An isoleucine on a helix near the C-terminus, flanked by tyrosines, a histidine and arginines, marked the binding site on the target, a bacterial calcineurin-like phosphoesterase domain-containing protein.

Target sequence: MRLGIFSDTHANYEALSAVLESYRHERIDVYYCLGDTVGYGGSPNECADLVRKVAKKTILGNHDAAVAGRMDYSYYYEAARQALDTHAAMLSSENAAWLRSLTYQEKLTDINVDLCHGSPVRLEEFEYIFAPEQARECLPMWNELGHITLIGHSHLCKVFALTPNSVEELPAVDFQLEQGRKYIVSVGSVGQPRDYDNRASYTVYDSDTKRFEFKRVEYDIETAAEKVLRAKLERNFAHRLYIGV

Starting minibinder, 71 residues: RLTIEQLAKRKYEAVDRYEASGETPAAREEFEAEVDELFRQMGGGVSGNTTAEEKDTIRDVAERVEEILRR

In silico complex, binder last:
């Protein structure tokens, strides 16, 4: 079964549309979204509508939780708080209810795939994993982990190979899962890449062959950036889209 | 056309002009339009092949422009 796994759309409709068009060439059987459908961007309803329609399951991200009233975000820096407040005001009642209904985790036990937004340790805390020492915190739960755990949140593409006693960071390129190791993979961001590549990030996992692939697609960044400014969000959120930060 | 380094230099020059202007509302509007365009142009040179030196340059200028915009 071929899974399309994408995350951190962040209300970037042009990026999401390009990703879904690009997926049409990948023979995807089922889609999963790892959260942060909203926040930062100019198109929260359009993205929520489209993700809800396409994804079999969507995981709750921290921006989704904030907008849904499920998380305190008073400690977020001012620009991020403003974007979340704006999105909470903009969302339709249907999309707001949908975000409130999302879960922190999905375990696809038949194919040994775990889905969550941040670290699987303390799911509600949305802790980051973008370095080996952070992935090491998952070792005590080795027996509870699937063969592969797919995460978003950091907006970076990362691969960590785990044994019961160790973590090794692998290059964030296409790879084959091996028996005897478990993996934590950060899938990158559709709508706000932060690795100095301004193309939208998305991934494919084949559960039959155990092959994982990272993908990128160009999108209409200028229109996405203009929508950020038109929504009166922070100008830096438009600038970041051009430079992948 | 322009390199990331050349675009960063132009952004620092735009910051200098804005600070020298007395930071009036008219100067702010001109500064914003100029940096919007310079970031748009910079996007043409950003890719999976962006070098470590280029990444440092992008980060430095982006942080400086963000600081000015917060004023």
């Amino acid at each position: 079964m071929r899974l399309g796994i994408f995350s951190d759309t962040h209300a970037n409709y042009e990026a999401l549309s390009a990703v879904l068009e690009s997926y049409r060439h990948e023979r995807i059987d089922v889609y999963y979204c790892l959260g942060d459908t909203v926040g930062y961007g100019g198109s929260p309803n359009e993205c929520a509508d489209l993700v809800r329609k396409v994804a079999k399951k969507t995981i709750l991200g921290n921006h989704d939780a904030a907008v849904a009233g499920r998380m305190d975000y008073s400690y977020y820096y001012e620009a991020a708080r403003q974007a979340l407040d704006t999105h909470a005001a903009m969302l339709s009642s249907e999309n707001a209810a949908w975000l409130r209904s999302l879960t922190y985790q999905e375990k696809l036990t038949d194919i040994n795939v775990d889905l969550c937004h941040g670290s699987p340790v303390r799911l509600e805390e949305f802790e980051y994993i973008f370095a080996p020492e952070q992935a090491r915190e998952c070792l005590p739960m080795w027996n509870e982990l699937g063969h592969i755990t797919l995460i978003g949140h950091s907006h970076l593409c990362k691969v960590f190979a785990l044994t019961p006693n160790s973590v090794e960071e692998l290059p964030a390129v296409d790879f084959q899962l091996e028996q005897g190791r478990k993996y934590i993979v950060s899938v990158g961001s559709v709508g706000q890449p932060r690795d100095y590549d301004n193309r939208a990030s998305y991934t494919v996992y084949d559960s039959d062959t155990k092959r994982f692939e990272f993908k990128r697609v160009e999108y209409d960044i200028e229109t996405a950036a203009e929508k950020v400014l038109r929504a009166k969000l922070e100008r830096n959120f438009a600038h970041r889209l051009y430079i992948g930060v | 056309r322009l390199t990331i380094e050349q675009l960063a230099k132009r952004k620092y020059e735009a910051v200098d002009r804005y600070e020298a202007s007395g930071e009036t509302p008219a100067a702010r509007e001109e500064f914003e339009a100029e940096v919007d365009e310079l970031f748009r142009q910079m996007g043409g040179g950003v890719s999976g092949n962006t070098t470590a030196e280029e990444k440092d340059t992008i980060r430095d200028v982006a942080e400086r422009v963000e600081e000015i915009l917060r004023r």

All structures and changes in binding were computed rather than measured. Each design was made from, and compared with, the best one so far, termed the parent. Mutations always refer to the binder.

Design 1 carried F39L in helix 2, where the phenylalanine had rested on target H239 and I243. There was reason to expect that it made binding much weaker. No reliable complex was modelled, suggesting that leucine could not replace the broad aromatic ring.

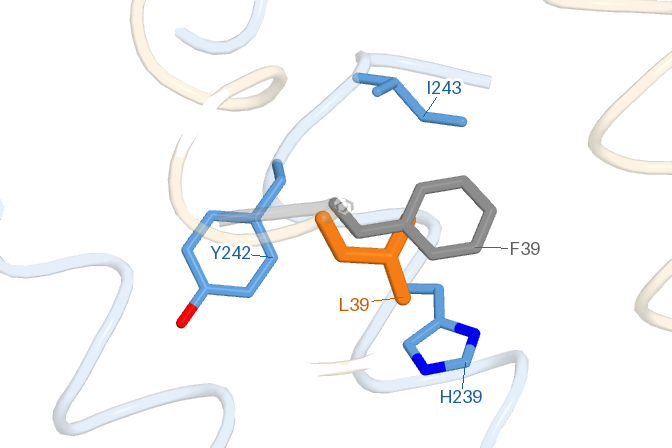
F39L on the parent's pose near target H239, Y242 and I243, with the old side chain gray, the new one orange and target residues blue. In every panel, a dashed line is a polar contact in that particular model; some don't hold up in repeat predictions, and the text doesn't count them.

Design 2 combined F39Y, R40M and I58V. F39 had touched target H239 and I243, R40 target Y242, and I58 target Y196 and I243. Predicted binding was greatly diminished, and the binder's placement became uncertain. An added hydroxyl, a lost charge or a shortened side chain could each have been responsible.

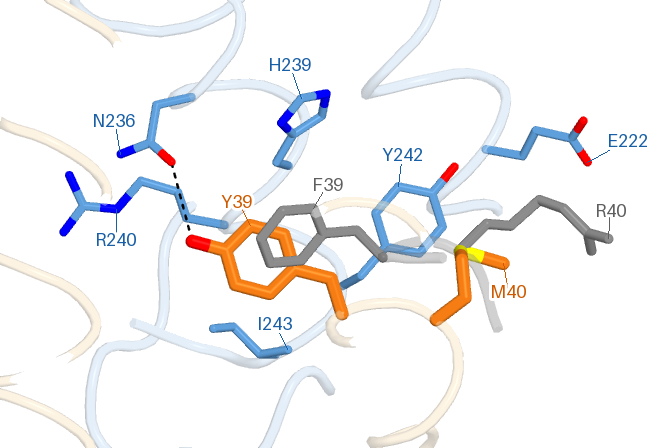
F39Y and R40M near target E222, H239, Y242 and I243.

Design 3 introduced M42A, trimming a helix 2 methionine that lay against target I243. The variant's engagement with the target likely faded sharply. No dependable binding mode emerged, perhaps because alanine was too short to help bury the isoleucine.

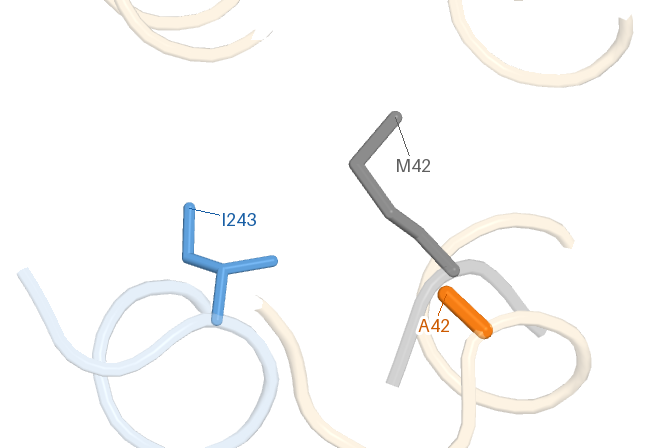
M42A on the parent's pose beside target I243.

Design 4 joined E32F, M42I and K55V. E32 had formed a salt bridge with target R235, while M42 and K55 had contacted target I243 and Y196, respectively. Much weaker binding was expected, and new contacts could not be assigned. Loss of the charge pair and branching at position 42 were plausible causes, though neither was isolated.

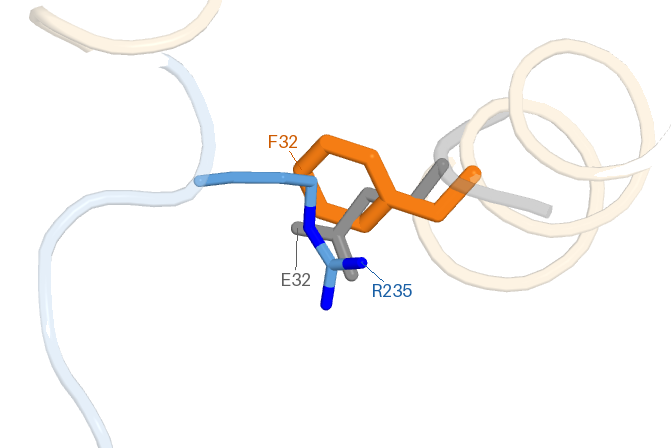
E32F on the parent's pose beside target R235.

In design 5, F39Q, R40T and G43Q were examined. F39 and R40 had covered target H239, I243 and Y242, and G43 had made a backbone hydrogen bond with target N198. Modelled binding fell steeply, leaving no credible complex. A polar residue replacing the ring, a shorter residue 40 or crowding at the former glycine may have contributed.

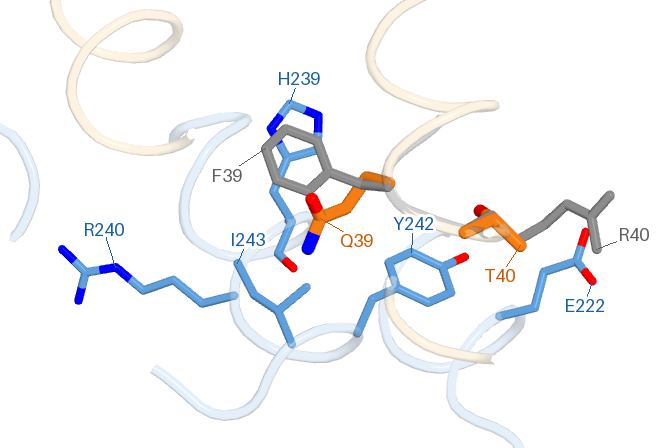
F39Q and R40T on the parent's pose near target E222, H239, Y242 and I243.

Design 6 comprised L7A, K55Q and I68T. Of the original residues, only K55 had steadily touched the target, at Y196. Engagement likely dropped a long way, and the binder could not be placed reliably. Shrinking two hydrophobic residues might have loosened the binder's own helical packing.

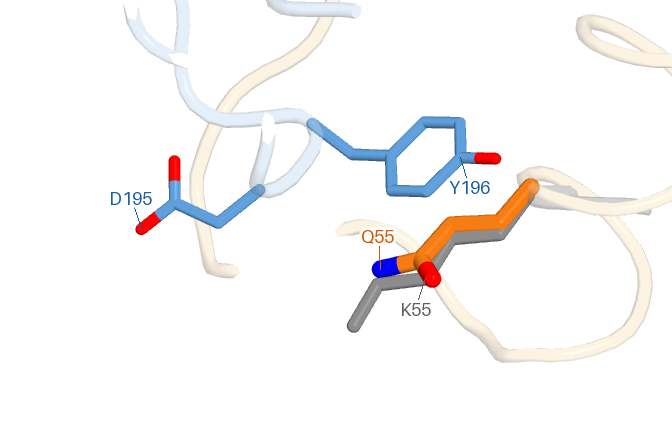
K55Q on the parent's pose near target D195 and Y196.

Design 7 carried R40A alone, removing the side chain that lay on target Y242. There was reason to expect far weaker binding. No trustworthy arrangement remained, which suggested that the arginine's long contact surface, its charge or both were needed.

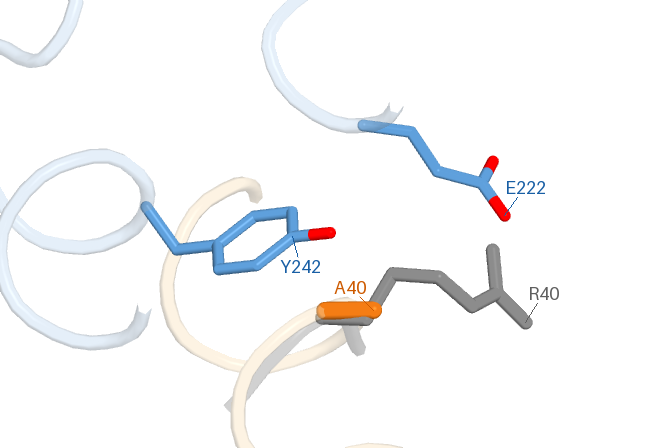
R40A on the parent's pose near target E222 and Y242.

Design 8 brought together R40I, G48K and E66T. R40 had met target Y242, loop residue G48 had grazed target D197, and E66 had lain against target N236. Predicted binding was severely diminished, with the interface left undefined. Losing the arginine might have sufficed, given design 7, although the other mutations were not tested separately.

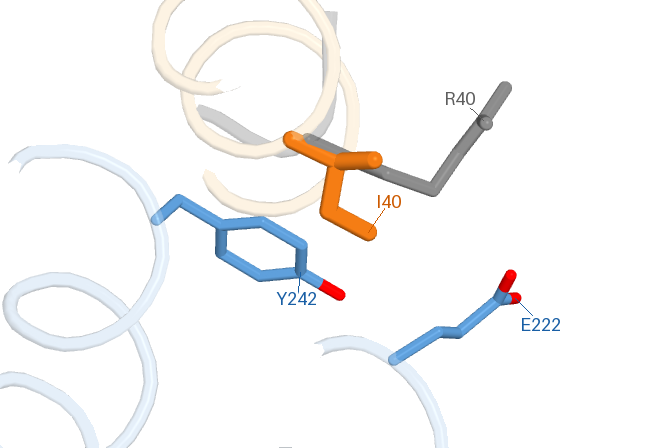
R40I on the parent's pose near target E222 and Y242.

Design 9 contained V46E, K55G and L69D. Loop residue V46 had nestled among target Y196, N198 and I243, while K55 and L69 had touched target Y196 and R235, respectively. Engagement likely faded drastically, and no convincing complex formed in the model. Carboxylates are costly to bury and glycine destabilizes helices, so any of the three could have done harm.

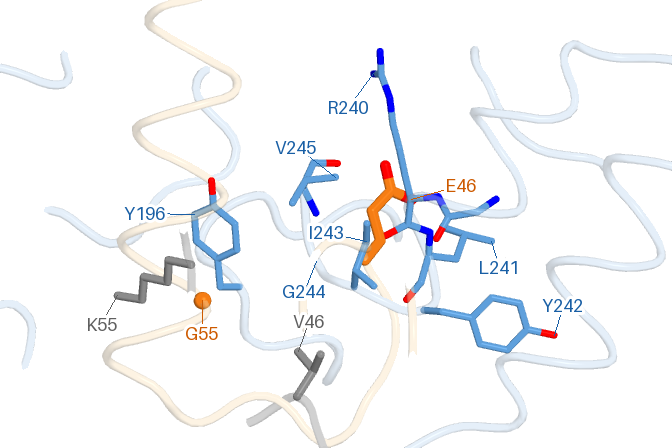
V46E and K55G on the parent's pose near target Y196, Y242 and I243.

Design 10 introduced R40E, K55L and E66L at residues that had contacted target Y242, Y196 and N236, respectively. Binding was expected to be much weaker, and the binder's position was unresolved. Charge reversal at position 40 was one plausible cause, consistent with the other replacements of that arginine.

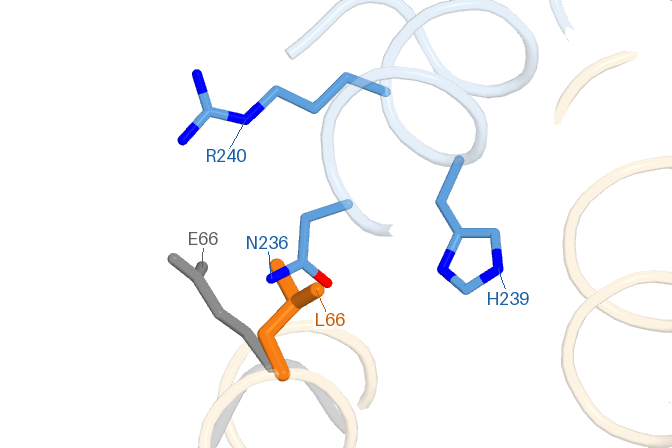
E66L on the parent's pose near target N236, H239 and R240.

In design 11, K55Q was examined alone, replacing the helix 3 lysine on target Y196. Predicted binding was enhanced, and this design became the parent. Glutamine kept the tyrosine contact, and binder E66 gained a hydrogen bond to target N236. A neutral amide may have suited this spot better than a positive charge. By inference, the loss in design 6 involved L7A, I68T or both.

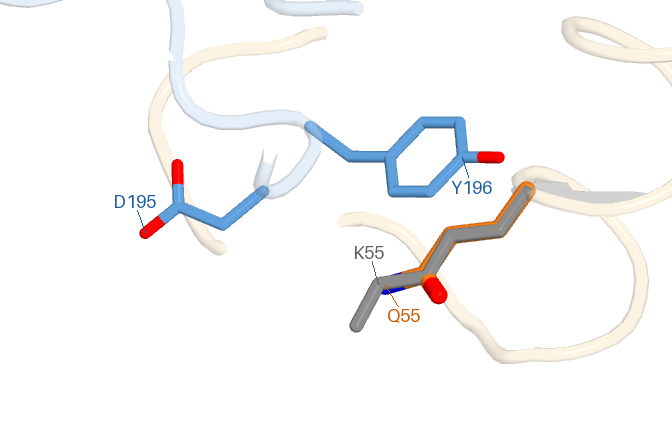
K55Q near target D195 and Y196.

Design 12 added E5R and Y12H in helix 1 and T57V in helix 3, all at positions without persistent target contact. Engagement likely intensified, and all three were carried forward. The new residues also stayed off the target, but binder V35 now touched target H239. A subtle adjustment of the helices was possible, though no single mutation could be credited.

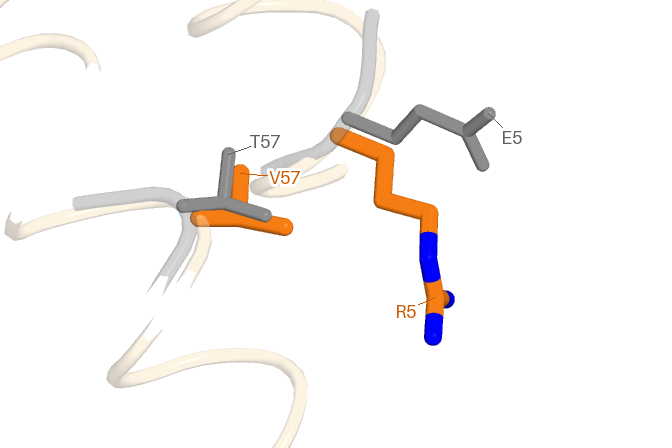
E5R and T57V, with no target residue close enough to draw.

Design 13 carried V15A, at a helix 1 position outside the interface. There was reason to expect that binding became neither appreciably stronger nor weaker, and the parent was retained. Alanine made no steady target contact, and binder V35 lost its contact with target H239, implying that this interaction was dispensable.

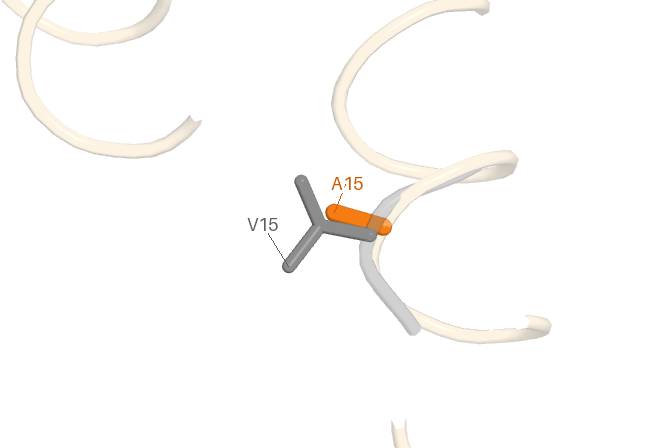
V15A, with no target residue near enough to show.

In design 14, P25D was examined, replacing a helix 2 proline that had no regular contact with the target. Computed binding was diminished, and the mutation was dropped. Aspartate likewise stayed clear of the target. Binder V35 again parted from target H239, but design 13 had tolerated that, so the contacts did not explain the decline.

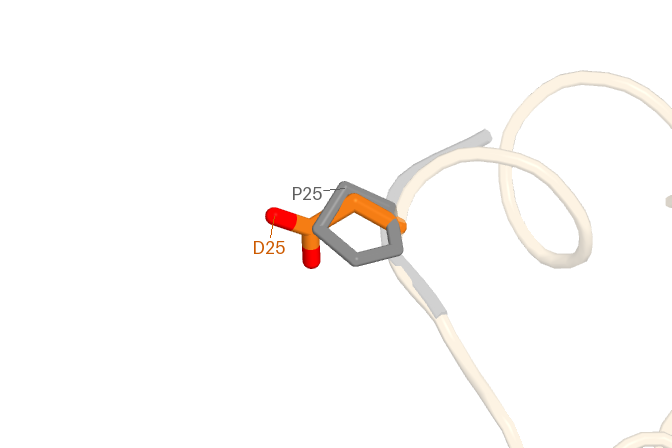
P25D, with no target residue within drawing range.

Design 15 introduced Q6E in helix 1, where the glutamine had lacked a stable target partner. Engagement likely remained about steady, so the parent stood. Glutamate found no partner either, and binder V35 once more left target H239. A negative charge appeared tolerable here.

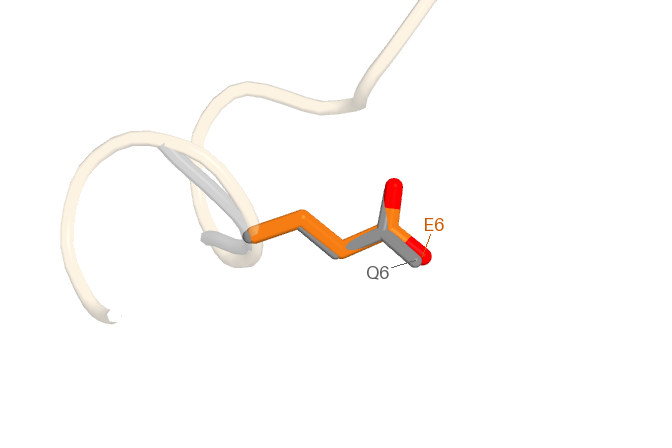
Q6E, with no target residue close enough to appear.

Design 16 applied F39L to the current parent, in which the ring still lay on target H239 and I243. There was reason to expect much weaker binding, and the mutation was discarded. As in design 1, no reliable complex resulted, suggesting that gains elsewhere had not relieved the need for phenylalanine.

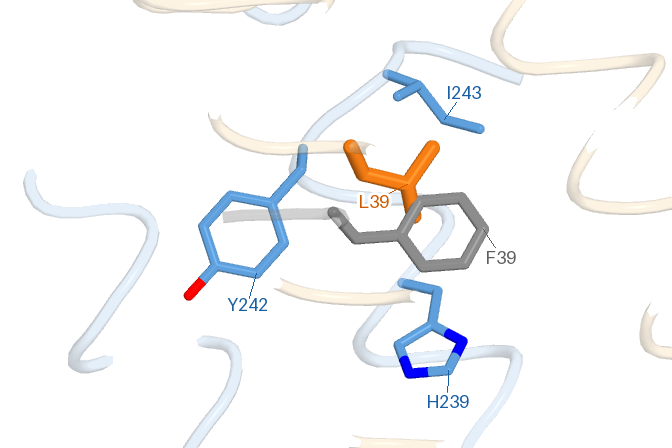
F39L on the parent's pose near target H239, Y242 and I243.

In design 17, K11L was examined, at a helix 1 lysine with no sustained target contact. Predicted binding was enhanced, and the mutation was kept. Leucine made no steady contact either, so the interface offered no direct explanation. It may have stabilized the binder's fold.

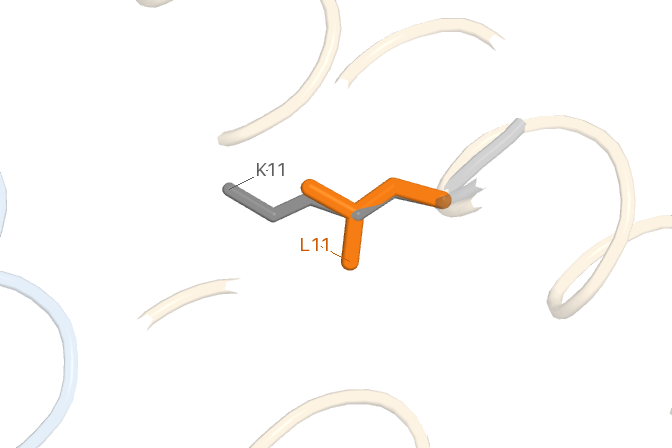
K11L, with no target residue near enough to draw.

Design 17 was the best overall. It carried E5R, K11L, Y12H, K55Q and T57V, had a confidently modelled interface, and was predicted to bind far better than the start.

Final sequence: RLTIRQLAKRLHEAVDRYEASGETPAAREEFEAEVDELFRQMGGGVSGNTTAEEQDVIRDVAERVEEILRR

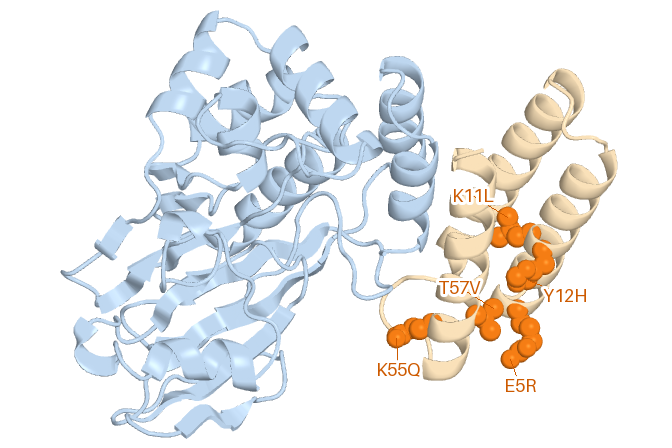
The final complex, with the target pale blue, the binder pale orange and side chains differing from the start as orange spheres.

The predictions favored a binder that surrounded target I243 with hydrophobic side chains, supplied by F39, M42, V46 and I58. Single mutations supported phenylalanine over leucine at position 39, methionine over alanine at 42, arginine over alanine at 40, where it finally met target E222 and Y242, and glutamine over lysine at 55, against target Y196.

Other contacts in the favored model were not tested individually. Acidic binder residues E32 and D36 paired with target R235, against which binder L69 also rested, and binder D36 hydrogen-bonded to target H239. Binder E66 touched target N236 and formed a salt bridge with target R240. Binder G43 and V46 made backbone hydrogen bonds with target N198, and binder S47 lay against target R199.

The predictions argued against shrinking binder residues 39, 40 or 42 and, less directly, against putting charges at hydrophobic contacts or trimming L7 and I68 together. They favored preserving the central interface while varying its edge and positions away from the target.